Redesigning a minibinder against a Sphingomonas hemerythrin-like protein

The target was a hemerythrin-like domain-containing protein from Sphingomonas.

Target sequence: MLHRDRLSEEHKAIEAVAAGLLGLCATRPLDPGAVARARWQLSRLLLAHLATEDQLLYPLLERDPSPEVANLSRRMQAQMGGLADAFKAYMRDWDGTALAADPDGFVHATRAVLAALGQRIRQEESQLYRHIPPPSAPRTVDAAPRRA

Starting minibinder sequence: MESDEERLERLKRLLQRVMDRFDERFERFERIFYESGDPAKAARDMDRLQRRFLRFLEMNEAEFFRAAEEFLRRSR

Computed backbone of the complex, before any changes:
């Protein structure tokens, strides 16, 4: 079930962990345990969140009866729909061995992926999420599968 | 036959169980990282867990159900 308030709370949790990871990136030497913890927490929150958005939210809004909402959703998917794959690649490329070998490259890559994340969150909050149907509104035509 | 929505909900519930098991294992290795004399090994174990989790997210549905069931069974 898609709930605007839940998705926004997930954004807040994701941003808090992302801010923590950025703080760790500002220190030297990097603390490998704290970095590993922060990246795991970010992975858990972000990848589940993006899967919900990419597989449920965006397809729903791209089929919205309003052409304006459908077009907005399609444009945002085209511009930012690759974030989950980019984050997975970032996590694979920057394991603990790569981090130890090139800490400055790790910090640069981390800042880049988190900037992309921040942009997606800001655009979703400001432009997309207002179009999510309210969860308490009866969708009488489409509610039947749940009633049986 | 299961609807697409029912199938997705079943996948989400299974994924949540997998994520909970990864959380438990990661928290254990994190404690070892800070409390033991071998933080480098604990860091490598956390990296391995992360890579395994990412592989789950890239599986097709049939692969995911089979791998998730094995993962949850083996962890007991």
């Amino acid at each position: 079930m898609l709930h605007r308030d839940r998705l926004s709370e997930e954004h807040k949790a994701i941003e808090a962990v992302a801010a923590g990871l950025l703080g760790l990136c500002a220190t030297r030497p990097l603390d490998p345990g704290a970095v590993a913890r922060a990246r795991w927490q970010l992975s858990r929150l972000l990848l589940a969140h993006l899967a919900t958005e990419d597989q449920l939210l965006y397809p729903l809004l791209e089929r919205d009866p309003s052409p304006e909402v459908a077009n907005l959703s399609r444009r945002m998917q085209a511009q930012m729909g690759g974030l989950a794959d980019a984050f997975k690649a970032y996590m694979r490329d920057w394991d603990g061995t790569a981090l130890a070998a090139d800490p400055d490259g790790f910090v640069h890559a981390t800042r880049a992926v988190l900037a992309a994340l921040g942009q997606r969150i800001r655009q979703e909050e400001s432009q997309l999420y207002r179009h999510i149907p309210p969860p308490s509104a009866p969708r009488t035509v489409d509610a039947a599968p749940r009633r049986a | 036959m299961e609807s697409d929505e029912e199938r997705l909900e079943r996948l989400k519930r299974l994924l949540q169980r997998v994520m909970d098991r990864f959380d438990e294992r990661f928290e254990r290795f994190e404690r070892i990282f800070y409390e033991s004399g071998d933080p480098a090994k604990a860091a490598r174990d956390m990296d391995r867990l992360q890579r395994r989790f990412l592989r789950f997210l890239e599986m097709n549905e049939a692969e995911f159900f089979r791998a998730a069931e094995e993962f949850l069974r083996r962890s007991r």

Every structure and binding outcome described here was computed, and none came from an experiment.

The first mutant was F22Q/L54K. In the binder's first helix, F22 rested against target W40, while L54 in the second helix only grazed target L47, K88, M91 and R92. The mutant was predicted to bind far worse, and the starting design remained the parent sequence. The binder could not be placed reliably on the target, leaving no new contacts to examine. Losing an aromatic partner for the tryptophan may have hurt, as may adding a positive charge near two basic target residues, but the effects could not be separated.

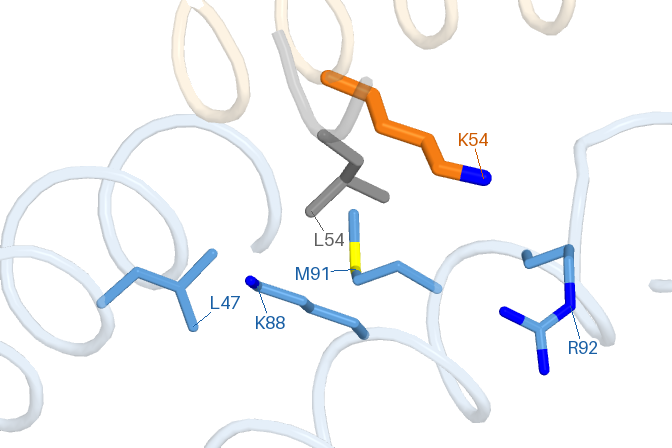
L54K is shown near target L47, K88, M91 and R92, with the old side chain gray, the new one orange and target residues blue. Each close-up shows one of several predicted models, with close polar atoms joined by dashes; some don't hold up in repeat predictions, and the text doesn't count them.

E30Y/Y34F changed two polar contacts on the first helix: E30 formed a salt bridge with target R37, and Y34 hydrogen-bonded to the backbone of target A34. The pair was predicted to be neutral and was not kept. Y30 lay against target G33 and R37, and F34 just brushed target D31. Added packing, including that of binder A43 on target P32, may have offset the lost polar interactions.

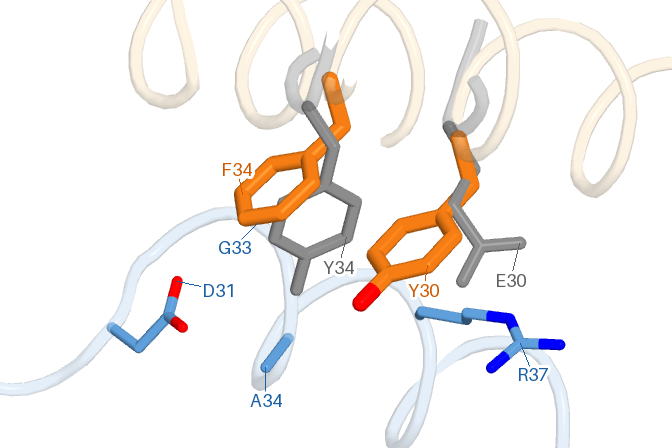
E30Y/Y34F is shown with target D31, G33, A34 and R37.

In L54M/E58F, the replacements fell on the loosely engaged L54 and on E58, which made a salt bridge with target R92. This mutant was level with the parent sequence by the score and was set aside. M54 settled against target L47, K88 and M91, and F58 against target K88. Exchanging a charge pair for nonpolar contact appeared to be an even trade.

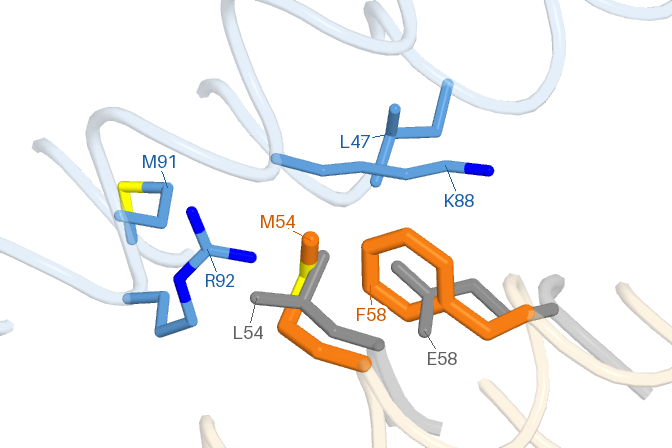
L54M/E58F is shown with target L47, K88, M91 and R92.

F65G removed a second-helix aromatic ring that had no lasting contact with the target. The mutant was a better predicted binder and became the parent sequence. G65 made no lasting contact either, although elsewhere binder D23 switched its salt bridge from target R44 to R37. The contacts did not explain the gain, and glycine usually destabilizes a helix.

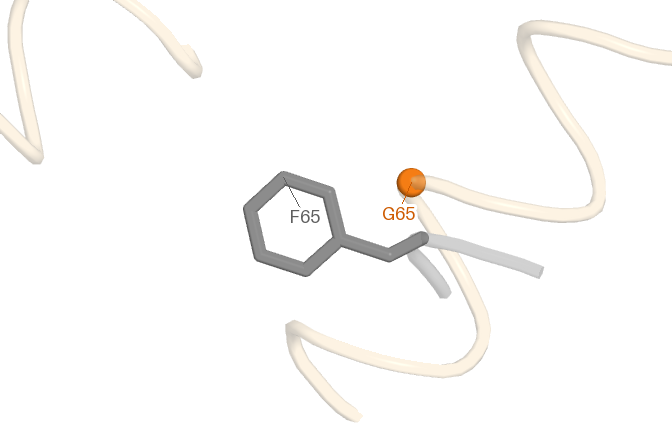
F65G is shown, with no target residue near enough to draw.

E61I put a branched hydrophobic residue in place of a second-helix glutamate that did not consistently touch the target. It was predicted to bind far better and was carried forward. I61 packed against target A51, and the binder shifted its position, bringing its L49 and Q50 against target W40. Isoleucine probably suited the small nonpolar alanine surface better than a carboxylate did. Removing a negative charge near target D54 may also have helped.

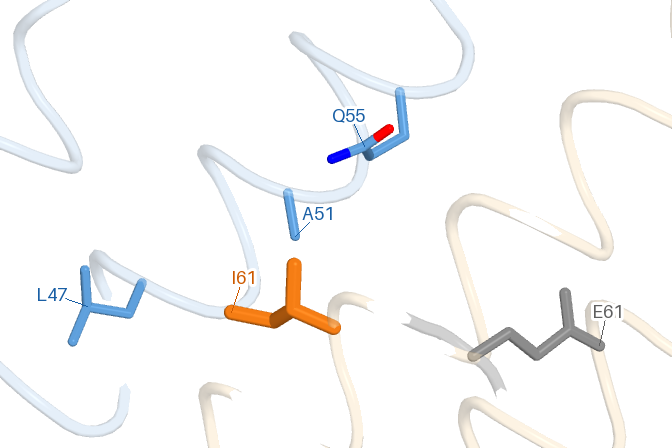
E61I is shown with target L47, A51 and Q55, with the old binder laid onto the new pose.

N60F/R76E came next. N60 had no persistent partner on the target, while R76, at the binder's C terminus, sat close to the similarly charged target R63. The mutant was superior by the score, and both replacements joined the parent sequence. E76 formed a salt bridge with target R63, whereas F60 stayed out of contact. Binder L15 and M19 also gained packing against target A48. Turning repulsion into attraction was the likeliest explanation, although neither replacement was tested alone.

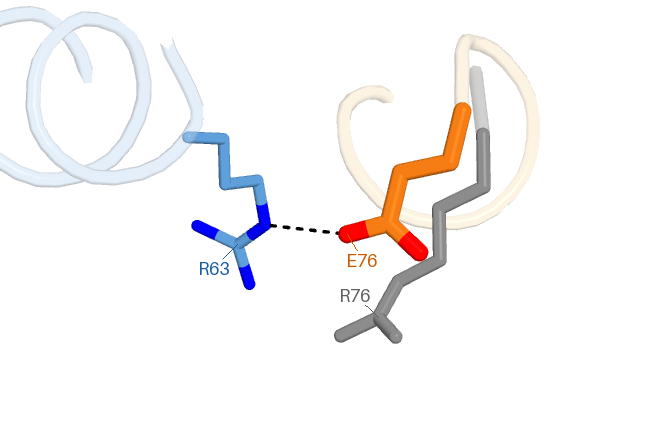
R76E is shown beside target R63.

A42F/L72H altered opposite ends of the second helix. A42 made no regular target contact, and L72 nestled among target L56, P59, L60 and R63. The combination was predicted to be strongly deleterious and was dropped. H72 kept the same neighbors and F42 reached target A36, but binder F33 lost target P32, and binder Y34 lost its contacts with target G33 and A34. The new phenyl ring may have crowded that end of the interface, or the polar histidine may have suited a leucine-rich patch poorly.

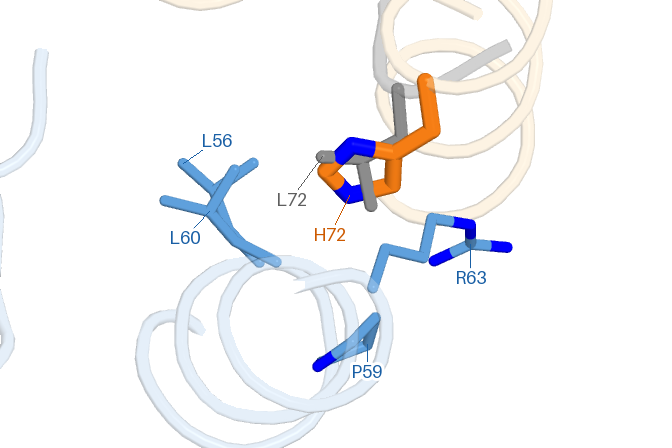
L72H is shown among target L56, P59, L60 and R63.

L54R changed a leucine that, in this parent sequence, leaned on target K88 and R92. The mutant was a poorer predicted binder and was discarded. R54 retained only the contact with target K88, and binder Q50 came away from target M91. A positive side chain was probably unwelcome beside a lysine and an arginine, which would also fit the earlier mutant containing L54K.

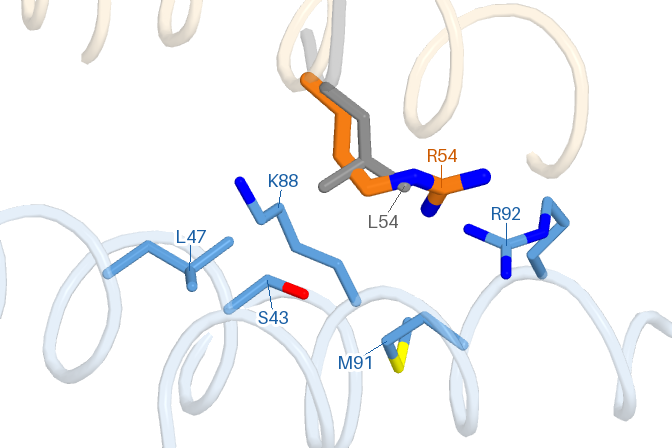
L54R is shown with target S43, L47, K88, M91 and R92.

A43I/D47N involved residues one helical turn apart. A43 had no stable contact, while D47 hydrogen-bonded to the backbone of target G96 and lay against target D95, another acid. Predicted binding was about the same, so the parent sequence stood. I43 touched target G96, and N47 kept the backbone hydrogen bond while adding one to target T97. Relieving the like-charge pairing brought no evident gain in this combination, suggesting that the preserved bond mattered more than the charge.

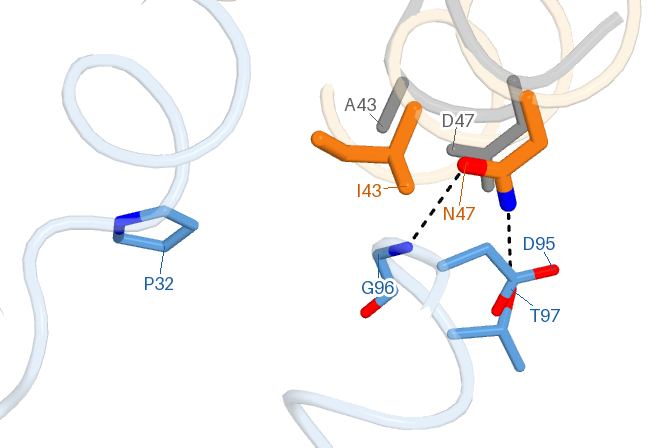
A43I/D47N is shown with target P32, D95, G96 and T97.

F53M exchanged a second-helix ring, which rested on target W40 and R44, for a flexible nonpolar chain. The replacement was predicted to be neutral and was not adopted. M53 contacted target W40 and S43, and binder L49 also reached the tryptophan. Keeping that ring covered seemed to be enough, even without an aromatic partner at this position.

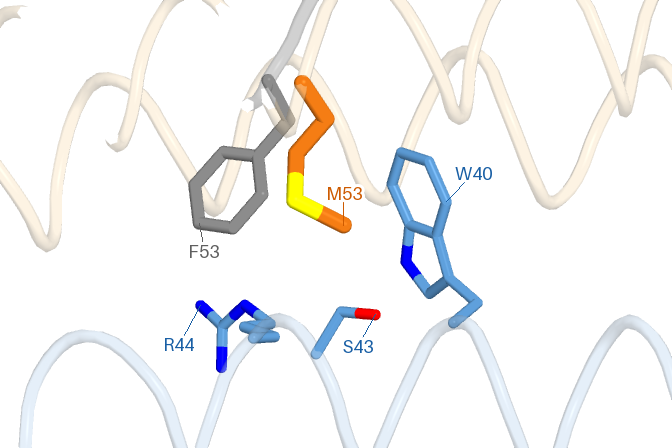
F53M is shown with target W40, S43 and R44.

F26I/Q50I made one replacement in each helix. F26 spanned target A36, R37 and W40, while Q50 touched target W40 and M91 and hydrogen-bonded to target S43. The mutant was inferior by the score and was rejected. I26 reached only the tryptophan, and I50 kept its packing but could not form the side-chain hydrogen bond. Either loss could have contributed, as could placing two beta-branched residues in helices.

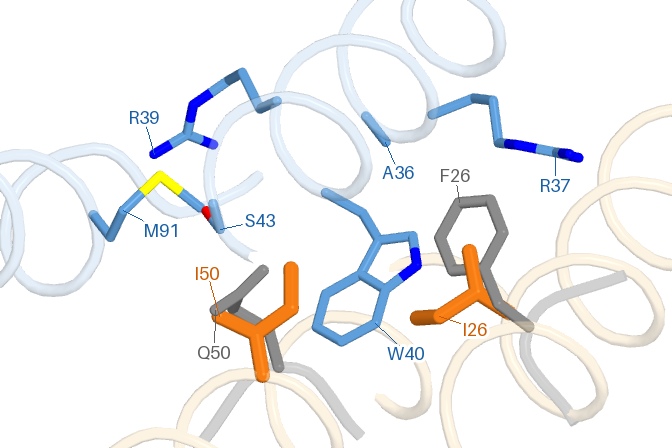
F26I/Q50I is shown with target A36, R37, R39, W40, S43 and M91.

F53L returned to the phenylalanine lying on target W40 and R44. The mutant was predicted to bind about as well as the parent sequence, which was retained. L53 touched only target W40, and binder L49 again joined it there. As with methionine, an aliphatic side chain appeared sufficient, and packing on the arginine from this position seemed dispensable.

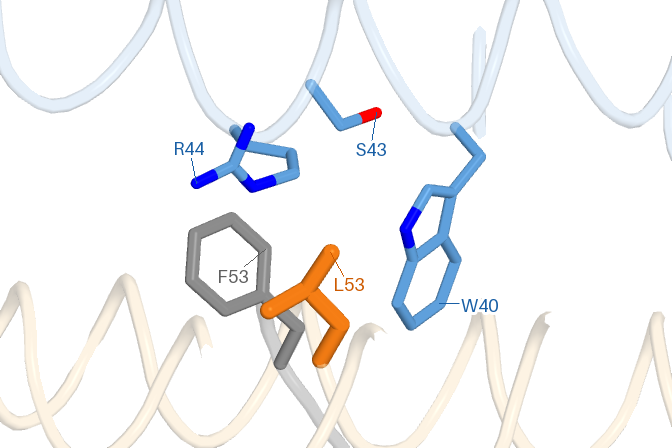
F53L is shown with target W40, S43 and R44.

I61R placed a long, positively charged side chain where isoleucine contacted target A51 and Q55. The two were comparable by the score, and isoleucine stayed. R61 preserved both contacts and added a salt bridge to target D54. Its hydrocarbon stem probably stood in for isoleucine, while the charge pair may have just repaid the cost of taking charged groups out of water. This tolerance supported the idea that the original glutamate's negative charge had been a liability.

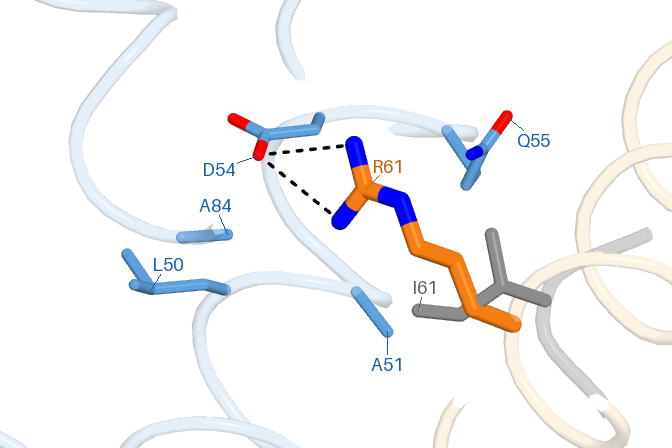
I61R is shown with target L50, A51, D54, Q55 and A84.

E5I/L72M changed residues near both ends of the binder. E5 touched target M1, and L72 occupied the patch formed by target L56, P59, L60 and R63. The pair was predicted to be neutral and was not carried forward. I5 made only glancing contact with the target's methionine, while M72 held all of its patch except target L56. Position 72 evidently accepted another nonpolar residue, and the contact from position 5 seemed to matter little.

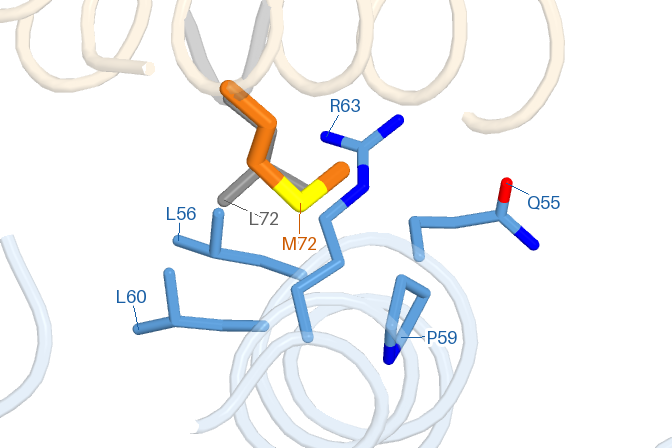
L72M is shown with target Q55, L56, P59, L60 and R63.

F26M replaced only the first-helix ring that covered target A36, R37 and W40. The mutant was an equivalent predicted binder, leaving the parent sequence unchanged. M26 touched just the tryptophan, but binder D23 and E27 took up contacts with target R37, perhaps in compensation. Since I26 had lost the same packing, this result pointed toward Q50I in the earlier double mutant, although isoleucine might simply have fitted position 26 less well than methionine.

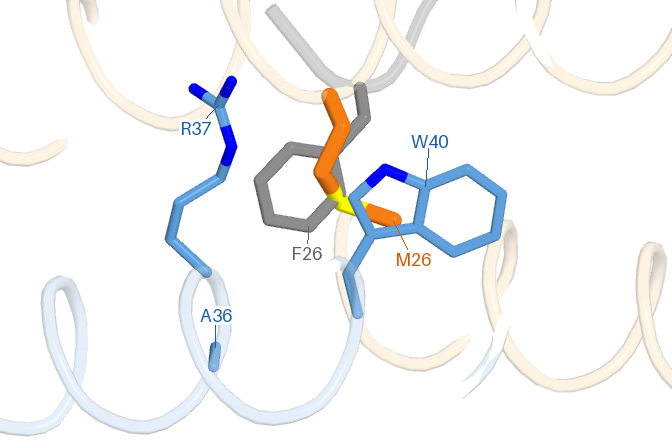
F26M is shown with target A36, R37 and W40.

L54Y introduced a large aromatic residue where leucine lay against target K88 and R92. It was predicted to bind worse and was not kept. Y54 hydrogen-bonded to target S43 and packed against target L47, K88 and M91, yet binder M46 lost target A36, and binder Q50 lost target W40. The rigid ring may have gained its local contacts at the expense of the fit farther along the helix.

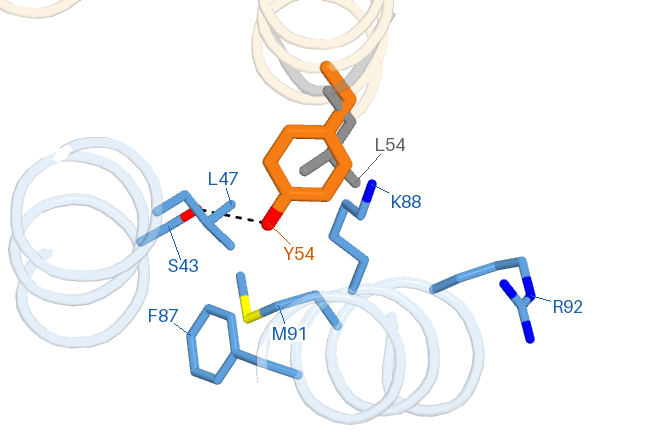
L54Y is shown with target S43, L47, F87, K88, M91 and R92.

D47G deleted the side chain that sat against target D95 and hydrogen-bonded to the backbone of target G96. The replacement was predicted to be deleterious, so aspartate remained. G47 had no sustained contact with the target. Losing the hydrogen bond and packing, both of which asparagine had preserved, probably outweighed any relief from charge repulsion. Glycine might also have loosened the helix here, although it had been favorable at position 65.

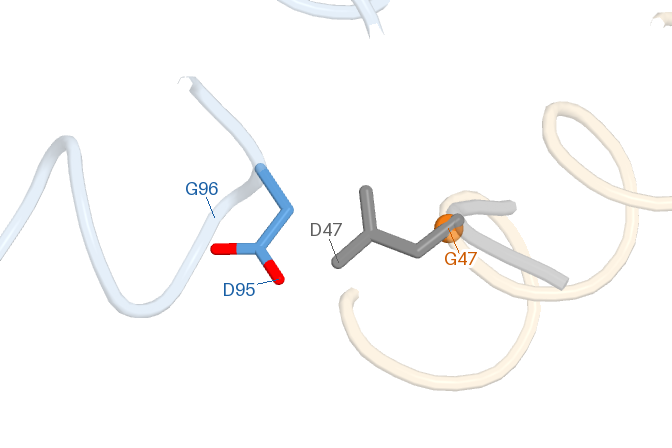
D47G is shown with target D95 and G96.

L8A/E9Q altered neighbors early in the first helix. Both touched target M1, and L8 also reached target L56. The mutant was a poorer predicted binder and was set aside. Neither A8 nor Q9 held on to the target, and binder L15 and M19 lost their packing on target A48. Shortening the leucine plausibly removed a hydrophobic support, but its effect was not isolated from that of E9Q.

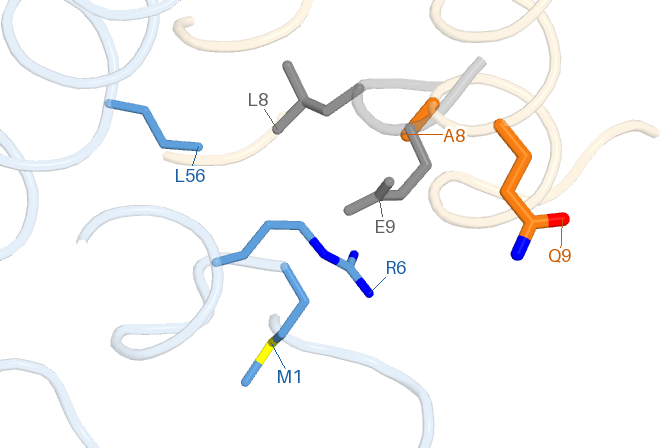
L8A/E9Q is shown with target M1, R6 and L56.

The best design overall was N60F/E61I/F65G/R76E. It was predicted to bind far better than the starting minibinder, and its interface was modelled with confidence.

Final sequence: MESDEERLERLKRLLQRVMDRFDERFERFERIFYESGDPAKAARDMDRLQRRFLRFLEMFIAEFGRAAEEFLRRSE

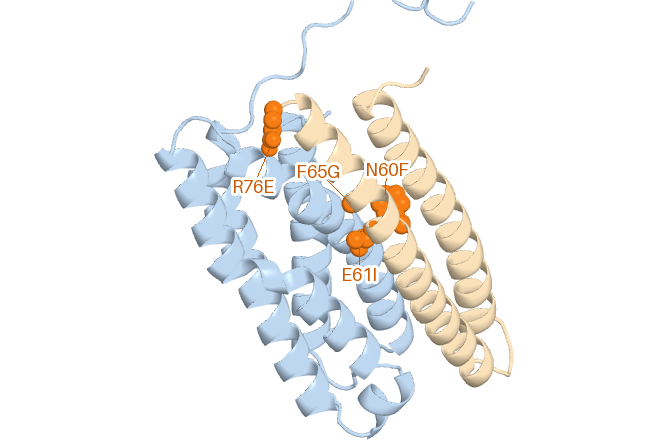
The whole final complex is shown with the target pale blue, the binder pale orange and the side chains that differ from the start as orange spheres.

Taken together, the predictions favored a binder that combined nonpolar packing with charges matched to the target. The largest gain came at binder position 61, facing target A51 and Q55, where isoleucine far surpassed glutamate and arginine did about as well as isoleucine. Glutamate at position 76, opposite target R63, was favored in combination with F60. Glycine at position 65 also helped, for reasons the contacts did not reveal.

In the middle of the modelled interface, binder F22, D23, F26, Q50 and F53 surrounded target W40. The predictions favored keeping this group while allowing methionine at position 26 and methionine or leucine at position 53. They also favored hydrogen-bonding side chains at position 47, where aspartate or asparagine reached the backbone of target G96, and probably at position 50, opposite target S43. Medium-sized nonpolar residues, leucine or methionine, suited binder positions 54 and 72, and L8 appeared worth keeping against target L56.

The predictions argued against arginine or tyrosine at binder position 54 and glycine at position 47. They also disfavored F26I/Q50I and L8A/E9Q, and most strongly F22Q/L54K and A42F/L72H, although these were judged only as pairs. Extra contacts alone did not ensure better predicted binding, particularly when a bulky new side chain came with the loss of contacts nearby.